Nanobody design against a Patellogastropoda Mis18 domain-containing protein

The target is a Mis18 domain-containing protein from Patellogastropoda, the true limpets, and the sequence may cover only one domain. The site combines a loop near its N-terminus with neighbouring strands and short helical stretches.

Target sequence: MDSSPPLREKKDSFHDLPIVFQCENCRTIIGDSFASVSSNSTLKMVTLDRVTKKVRIRDKLVSSSHTTDLGSSYNPLACETCNSDLGRIYRTTTIHLDELRDKFSLYVDRLSCYQIGSEEQKASLSSAAIPSVHYLQQQIIKLQAVSVSLNGRLMEIEDRLKEDSS

Starting nanobody: QVQLVESGGGLVQAGGSLRLSCAASGYTESIKITGWYRQAPGKERELVAGIFSVLGAPYYADSVKGRFTISRDNAKNTVYLQMNSLKPEDTAVYYCAATLFKDSSRIYWGQGTQVTVSS

Here is the predicted structure of the unmutated complex.
Amino acid sequence: MDSSPPLREKKDSFHDLPIVFQCENCRTIIGDSFASVSSNSTLKMVTLDRVTKKVRIRDKLVSSSHTTDLGSSYNPLACETCNSDLGRIYRTTTIHLDELRDKFSLYVDRLSCYQIGSEEQKASLSSAAIPSVHYLQQQIIKLQAVSVSLNGRLMEIEDRLKEDSS
Amino acid sequence: QVQLVESGGGLVQAGGSLRLSCAASGYTESIKITGWYRQAPGKERELVAGIFSVLGAPYYADSVKGRFTISRDNAKNTVYLQMNSLKPEDTAVYYCAATLFKDSSRIYWGQGTQVTVSS
Repeated sequence: MDSSPPLREKKDSFHDLPIVFQCENCRTIIGDSFASVSSNSTLKMVTLDRVTKKVRIRDKLVSSSHTTDLGSSYNPLACETCNSDLGRIYRTTTIHLDELRDKFSLYVDRLSCYQIGSEEQKASLSSAAIPSVHYLQQQIIKLQAVSVSLNGRLMEIEDRLKEDSS
Repeated sequence: QVQLVESGGGLVQAGGSLRLSCAASGYTESIKITGWYRQAPGKERELVAGIFSVLGAPYYADSVKGRFTISRDNAKNTVYLQMNSLKPEDTAVYYCAATLFKDSSRIYWGQGTQVTVSS
């Protein structure tokens, strides 16, 4: 009796659930769940190994004052669009935080998120033919998802062109 | 090591409701996504719903959208699946599942709980 679930299906699995992270203040796209590598509930951060170009690293190095990461130093991260504080990129770490070094640690309360590929479309353009605000918002979310996907493909192509043309 | 324990399955009449629970223990900081799969007899296991642990972002398969709601209790490391407007085709074994940040290619499974929807 096979009660164990043998799952190797890549399509429609957790591996295929990209979630987009946005700046809570201005909804600028910051990154996605494919880049996520850890979280820390004490520091209330999620750590990504890559972010969009809309994340700016500030030059000023800050020494941590929190007991959990005391002795570590970081550069603050800001949203390029609204200048809101988004998180930190650690440059020096205590040993138990070495996995965070040179990665983008984002404050959870400064992010919002949504699932790519959500099919919450109300395709009933009623006889009035005027789309609701909700419908327009859902179309914007779909466009944001396409933009994230296209950016990933573009960066891959740019990398290949640098390798091929040099 | 992550451990997942499901509860809440049972027999229910069509149109009824059930709430499934999945309690996680062990290395819960390492969990990236928790959710639910189901497998009806003679069918392949399918993803039903999932929730991203950090920000609580939900995912739903089209077949359950609008009827099922996934949620997370921040204090208890527990994920719930509220199943409303149940149909006979929802009859299946429901498995809690999780994937981890550091080994996202591997899925951790619970033991499963039977949901039977009678017409």

Residues are numbered sequentially along each chain, without an antibody numbering scheme. All structures and binding effects here are computed, and none is measured. Each step substitutes binder residues in the incumbent, the best design so far, and is compared with it.

Step 1. Lysine 32 to glycine removes a CDR1 side chain that hydrogen bonds to the backbone of target Ser33. The variant ranks far lower and is dropped. It has no reliable pose, so contacts cannot explain the loss, though lysine's reach or charge may matter.

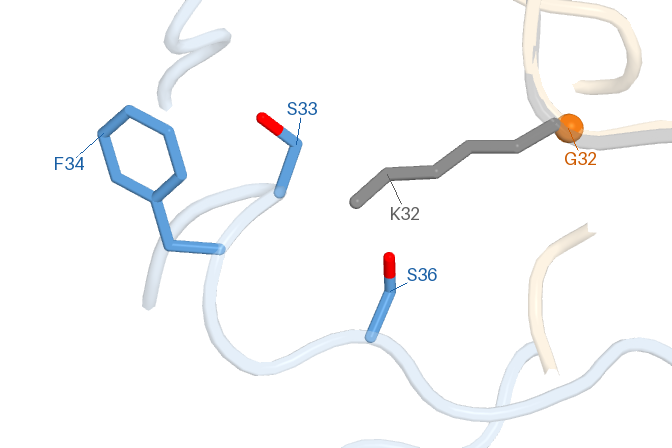
Lysine 32 to glycine, laid onto the incumbent's pose near target Ser33, Phe34 and Ser36, with the old side chain gray, the new residue orange and the target blue. Only one of the repeated predictions is pictured each time, with dashes for its possible hydrogen bonds; the text follows the consensus of the predictions, so the two can differ.

Step 2. Valine 54 to alanine shortens a CDR2 residue resting against target Ser39 and Val108. Predicted affinity is higher, and this becomes the incumbent. Ala54 contacts target Val46 instead, suggesting that a methyl group fits where a branched side chain is crowded.

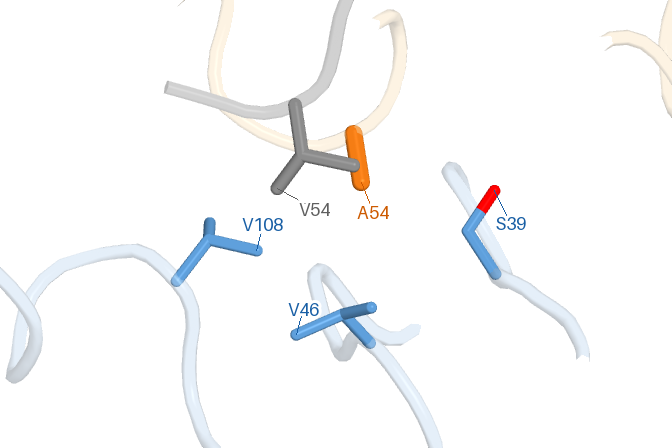
Valine 54 to alanine, with target Ser39, Val46 and Val108.

Step 3. The substitutions are isoleucine 33 to threonine, glycine 50 to glutamate, leucine 55 to phenylalanine and tyrosine 59 to tryptophan. On the target, Ile33 contacts Phe14, Gly50 grazes it, Leu55 covers the hydrophobic patch of Phe21, Val108, Leu111 and Cys113, and Tyr59 lies against Leu17 and Gln115. The set underperforms badly in silico and is discarded. The pose shifts: Phe55 keeps the patch, but Trp59 moves to target Phe14, which binder Thr33 and Tyr37 no longer pack against. No single cause is isolated.

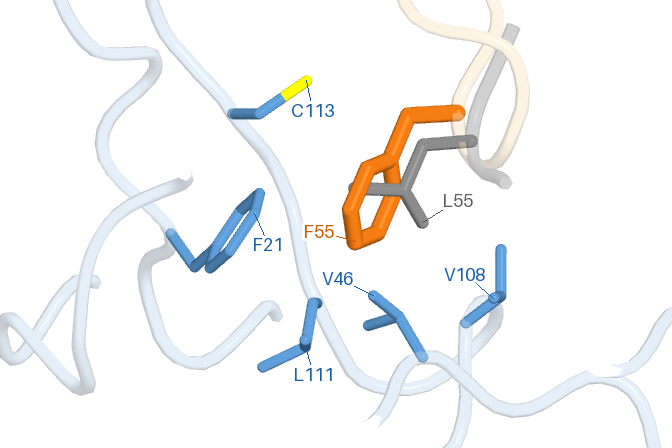
Leucine 55 to phenylalanine, with target Phe21, Val46, Val108, Leu111 and Cys113.

Step 4. This step combines lysine 32 to isoleucine, alanine 54 to isoleucine, leucine 55 to glycine and serine 105 to aspartate. The old residues meet, respectively, the target's Ser33 backbone, Val46, hydrophobic patch and, faintly, His15. The combination is expected to hurt greatly, and the incumbent stays. No dependable pose emerges. Crowding at 54 and uncovering the patch at 55 are both plausible causes.

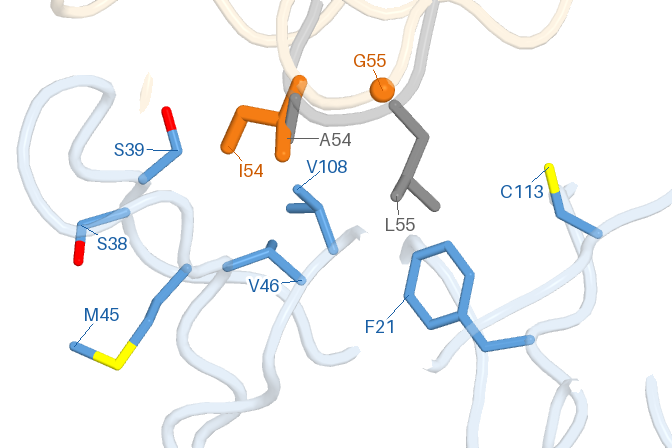
Alanine 54 to isoleucine and leucine 55 to glycine, laid onto the incumbent's pose near target Phe21, Val46, Val108 and Cys113.

Step 5. Glycine 35 to threonine, threonine 99 to aspartate, phenylalanine 101 to tryptophan and isoleucine 107 to phenylalanine come together. Gly35 grazes target Phe14, Thr99 packs against it, Phe101 lies along target Ser36 to Ser39, and Ile107 brushes target Ser13. Predicted affinity is much lower, so none is kept. The model cannot place the binder with confidence. Added bulk or a charge beside target Phe14 could be responsible.

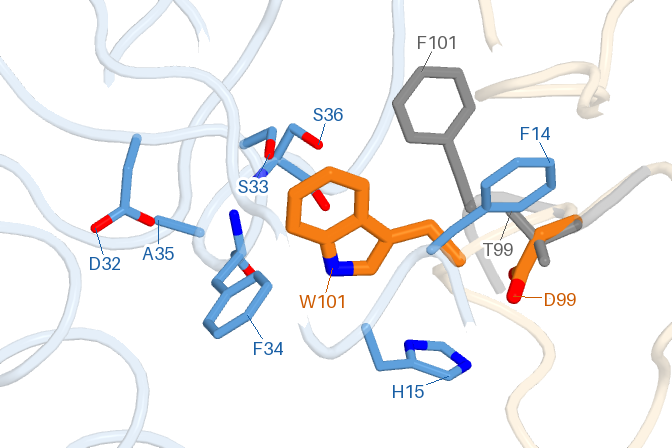
Phenylalanine 101 to tryptophan and threonine 99 to aspartate, laid onto the incumbent's pose near target Phe14, His15 and Ser36.

Step 6. Glycine 50 to glutamate is tried alone, at a CDR2 position just within reach of target Phe14. The ranking is about the same, and the incumbent stays. Glu50 contacts target Phe14 and His15 and hydrogen bonds to the backbone of His15 and Asp16. Meanwhile binder Lys32 loses its hydrogen bond and binder Phe52 leaves target Val46, so gains and losses may cancel.

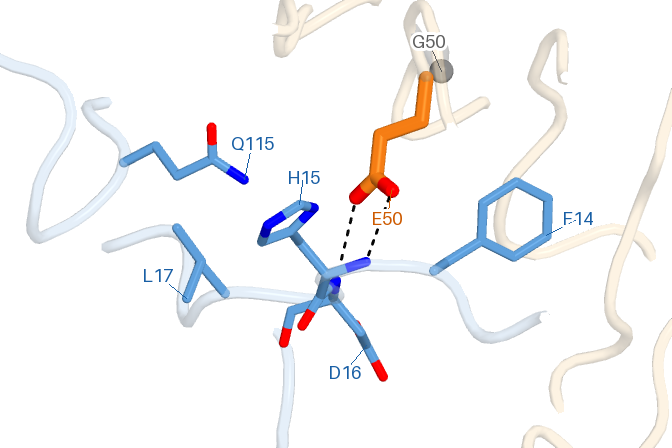
Glycine 50 to glutamate, with target Phe14, His15 and Asp16.

Step 7. The substitutions are isoleucine 33 to glutamine, leucine 55 to methionine, serine 105 to glutamine and arginine 106 to tyrosine. Ile33 contacts target Phe14, Leu55 covers the patch, Ser105 skims target His15, and Arg106 has no steady partner. The variant outperforms the incumbent in silico and replaces it. In a shifted pose, Gln33 hydrogen bonds to the backbone of target His15 and Leu17, while Met55 keeps the patch. Gln105 makes a backbone bond with target Lys11, and Tyr106 lies along target Arg8, Glu9 and Lys10. A better grip on the N-terminal loop is a likely reason, but the credit belongs to the set.

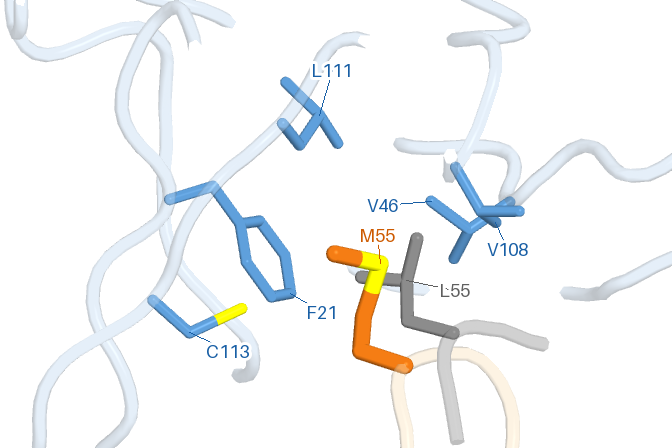
Leucine 55 to methionine, with target Phe21, Val108, Leu111 and Cys113.

Step 8. Glutamine 33 to isoleucine, alanine 54 to valine and methionine 55 to leucine restore starting residues, alongside serine 104 to proline. Gln33 bonds to the target loop's backbone, Ala54 meets target Val46, Met55 covers the patch, and Ser104 grazes target Lys11. This design ranks much lower and is set aside. Ile33 cannot make glutamine's side-chain hydrogen bonds, and Val54 returns to target Ser39 and Val108. Either may contribute, whereas Leu55 and Pro104 keep their predecessors' contacts.

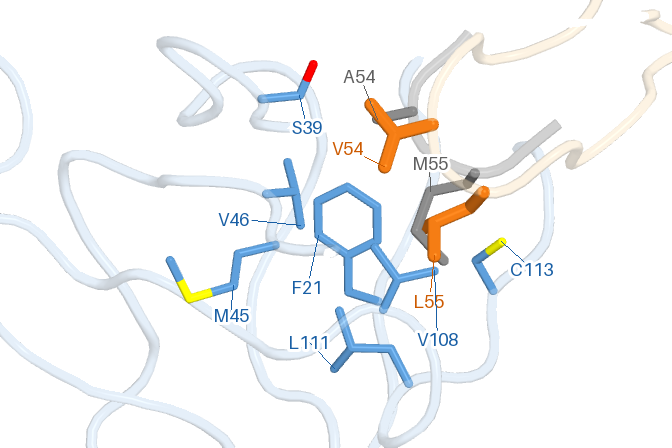
Methionine 55 to leucine and alanine 54 to valine, with target Phe21, Ser39, Val46 and Val108.

Step 9. This step joins lysine 32 to leucine, phenylalanine 52 to leucine, threonine 99 to glutamate and tyrosine 106 to glutamate. Lys32 sits near the like charge of target Lys11, which Thr99 touches. Phe52 spans target Phe21, Ser33, Ser36 and Val46, and Tyr106 follows target Arg8 to Lys10. Predicted affinity is far lower, leaving the incumbent in place. The pose is uncertain, but removing two well-packed aromatic rings may be costly.

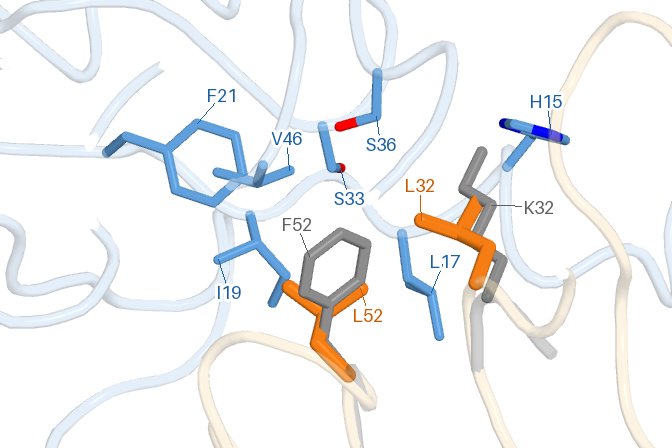
Phenylalanine 52 to leucine and lysine 32 to leucine, with target Phe21, Ser33, Ser36 and Val46.

Step 10. Alanine 57 to proline alters a CDR2 residue tucked against target Ile19 and Cys113. It is expected to hurt and is not kept. Pro57 contacts target Gln115 instead, the pose shifts, and binder Gln33 loses target Leu17. Proline's rigid ring may reshape CDR2.

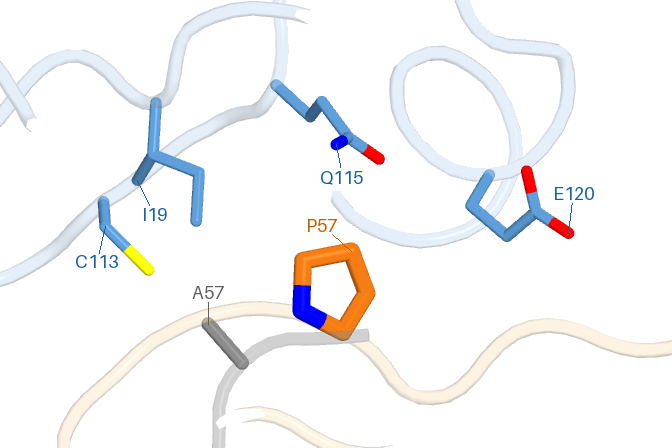
Alanine 57 to proline, with target Ile19, Cys113 and Gln115.

Step 11. Tyrosine 108 to isoleucine replaces a CDR3 ring lying against target Arg8. The variant ranks far below the incumbent, which stays. Ile108 still touches that arginine, but binder Gln33 loses its bond to target His15 and its packing against Leu17. An aromatic face may hold arginine's flat, charged group better and so steady the loop.

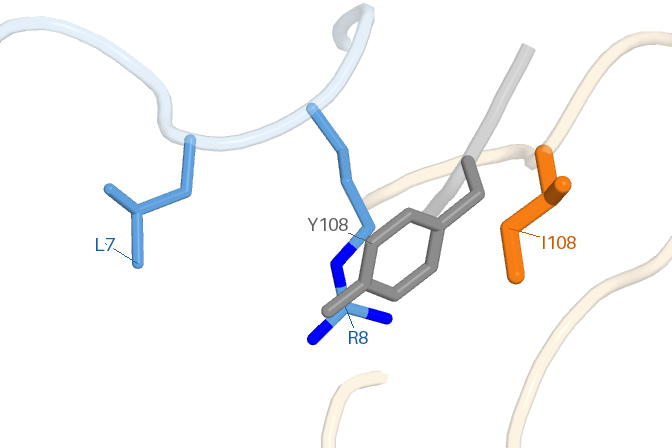
Tyrosine 108 to isoleucine, with target Leu7 and Arg8.

Step 12. Alanine 54 to valine, on its own, enlarges the residue facing target Val46. It underperforms by a wide margin in silico and is discarded. Val54 makes only glancing contacts, while binder Phe52 loses target Ser36 and Val46, and binder Ala57 loses target Cys113. Valine seems to prop CDR2 away from the surface, and could alone account for step 8.

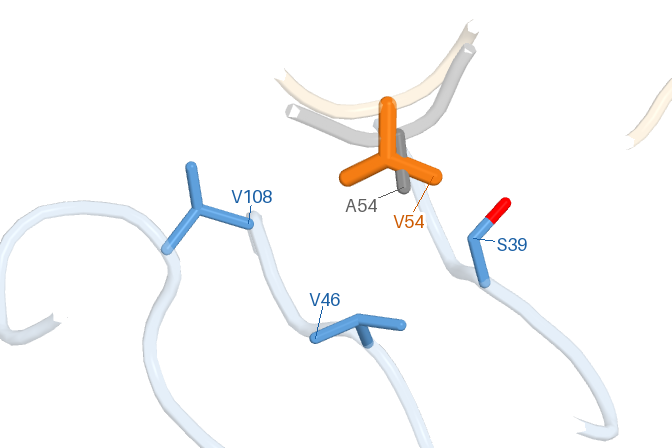
Alanine 54 to valine, with target Ser39, Val46 and Val108.

Step 13. Glutamine 33 to isoleucine, alanine 54 to valine, methionine 55 to glycine and tyrosine 106 to asparagine are combined. The old residues hold, respectively, the target's loop backbone, Val46, hydrophobic patch and Arg8 to Lys10. The set ranks far lower and is dropped. No trustworthy pose results. Val54 is already unfavorable alone, so the cost of the others is unknown.

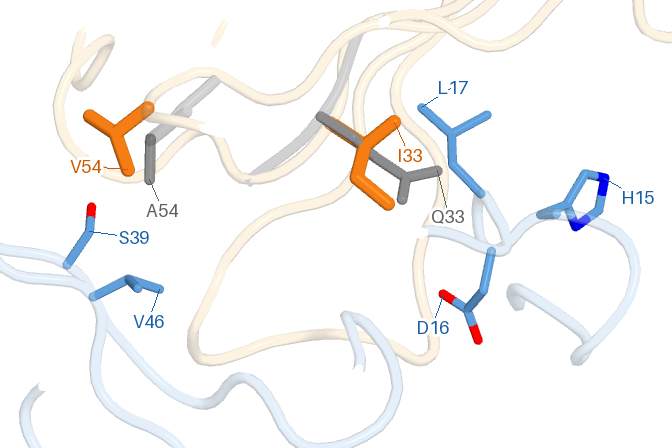
Glutamine 33 to isoleucine and alanine 54 to valine, laid onto the incumbent's pose near target His15, Leu17 and Val46.

Step 14. Isoleucine 107 to threonine changes a CDR3 residue that contacts target Glu9, Lys11 and His15 and makes a backbone bond with Glu9. The substitution is expected to help and gives a new incumbent. Thr107 keeps that bond, packs against target Phe14 and hydrogen bonds to its backbone. Binder Gln33, Tyr37 and Ala97 also close around Phe14, so a small, neutral polar residue may help seat this ring.

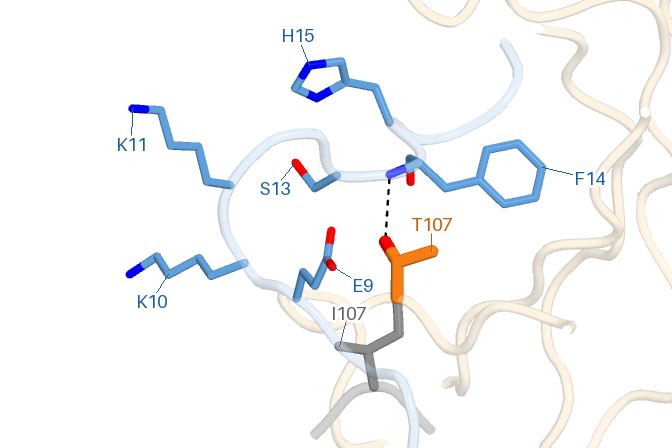
Isoleucine 107 to threonine, with target Glu9, Lys11, Phe14 and His15.

Step 15. Threonine 107 to aspartate puts a charge on the residue bonded to target Glu9 and Phe14. Predicted affinity is lower, so threonine stays. Asp107 keeps both bonds and adds one to the backbone of target Ser13, so the contacts do not explain the loss. Partly burying a carboxylate near target Glu9 and Asp12 may cost more than it returns.

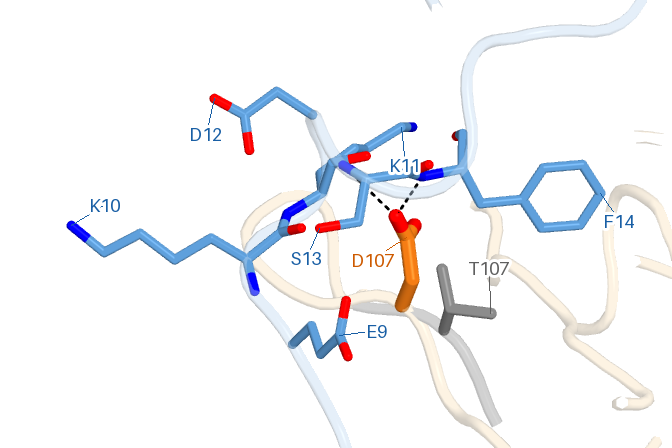
Threonine 107 to aspartate, with target Glu9, Asp12, Ser13 and Phe14.

The best design overall comes from step 14 and carries Gln33, Ala54, Met55, Gln105, Tyr106 and Thr107. It ranks far above the start, with a confidently predicted interface.

Final nanobody: QVQLVESGGGLVQAGGSLRLSCAASGYTESIKQTGWYRQAPGKERELVAGIFSAMGAPYYADSVKGRFTISRDNAKNTVYLQMNSLKPEDTAVYYCAATLFKDSQYTYWGQGTQVTVSS

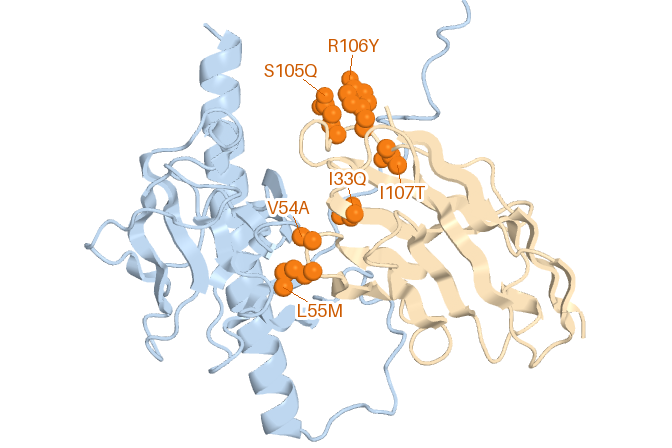
The final complex, with the target pale blue, the binder pale orange and side chains that differ from the start as orange spheres.

On the target's strands, the predictions favor hydrophobic cover from CDR2: binder Phe52 against target Phe21 and Val46, methionine or leucine at 55 on the patch, and small alanines at 54 and 57. Binder Tyr59 and Phe101 extend this packing on either side.

Along the target's N-terminal loop, they favor neutral hydrogen-bonding side chains, binder Gln33 and Thr107, around target Phe14, with binder Tyr106 and Tyr108 against target Arg8. Binder Lys32, which ends in a salt bridge with target Asp16, appears worth keeping. Gln33, Met55 and Tyr106 are supported only as part of a set.

The predictions disfavor glycine at binder position 32, valine at 54, proline at 57, aspartate at 107 and isoleucine at 108. Extra hydrogen bonds alone do not ensure higher predicted affinity.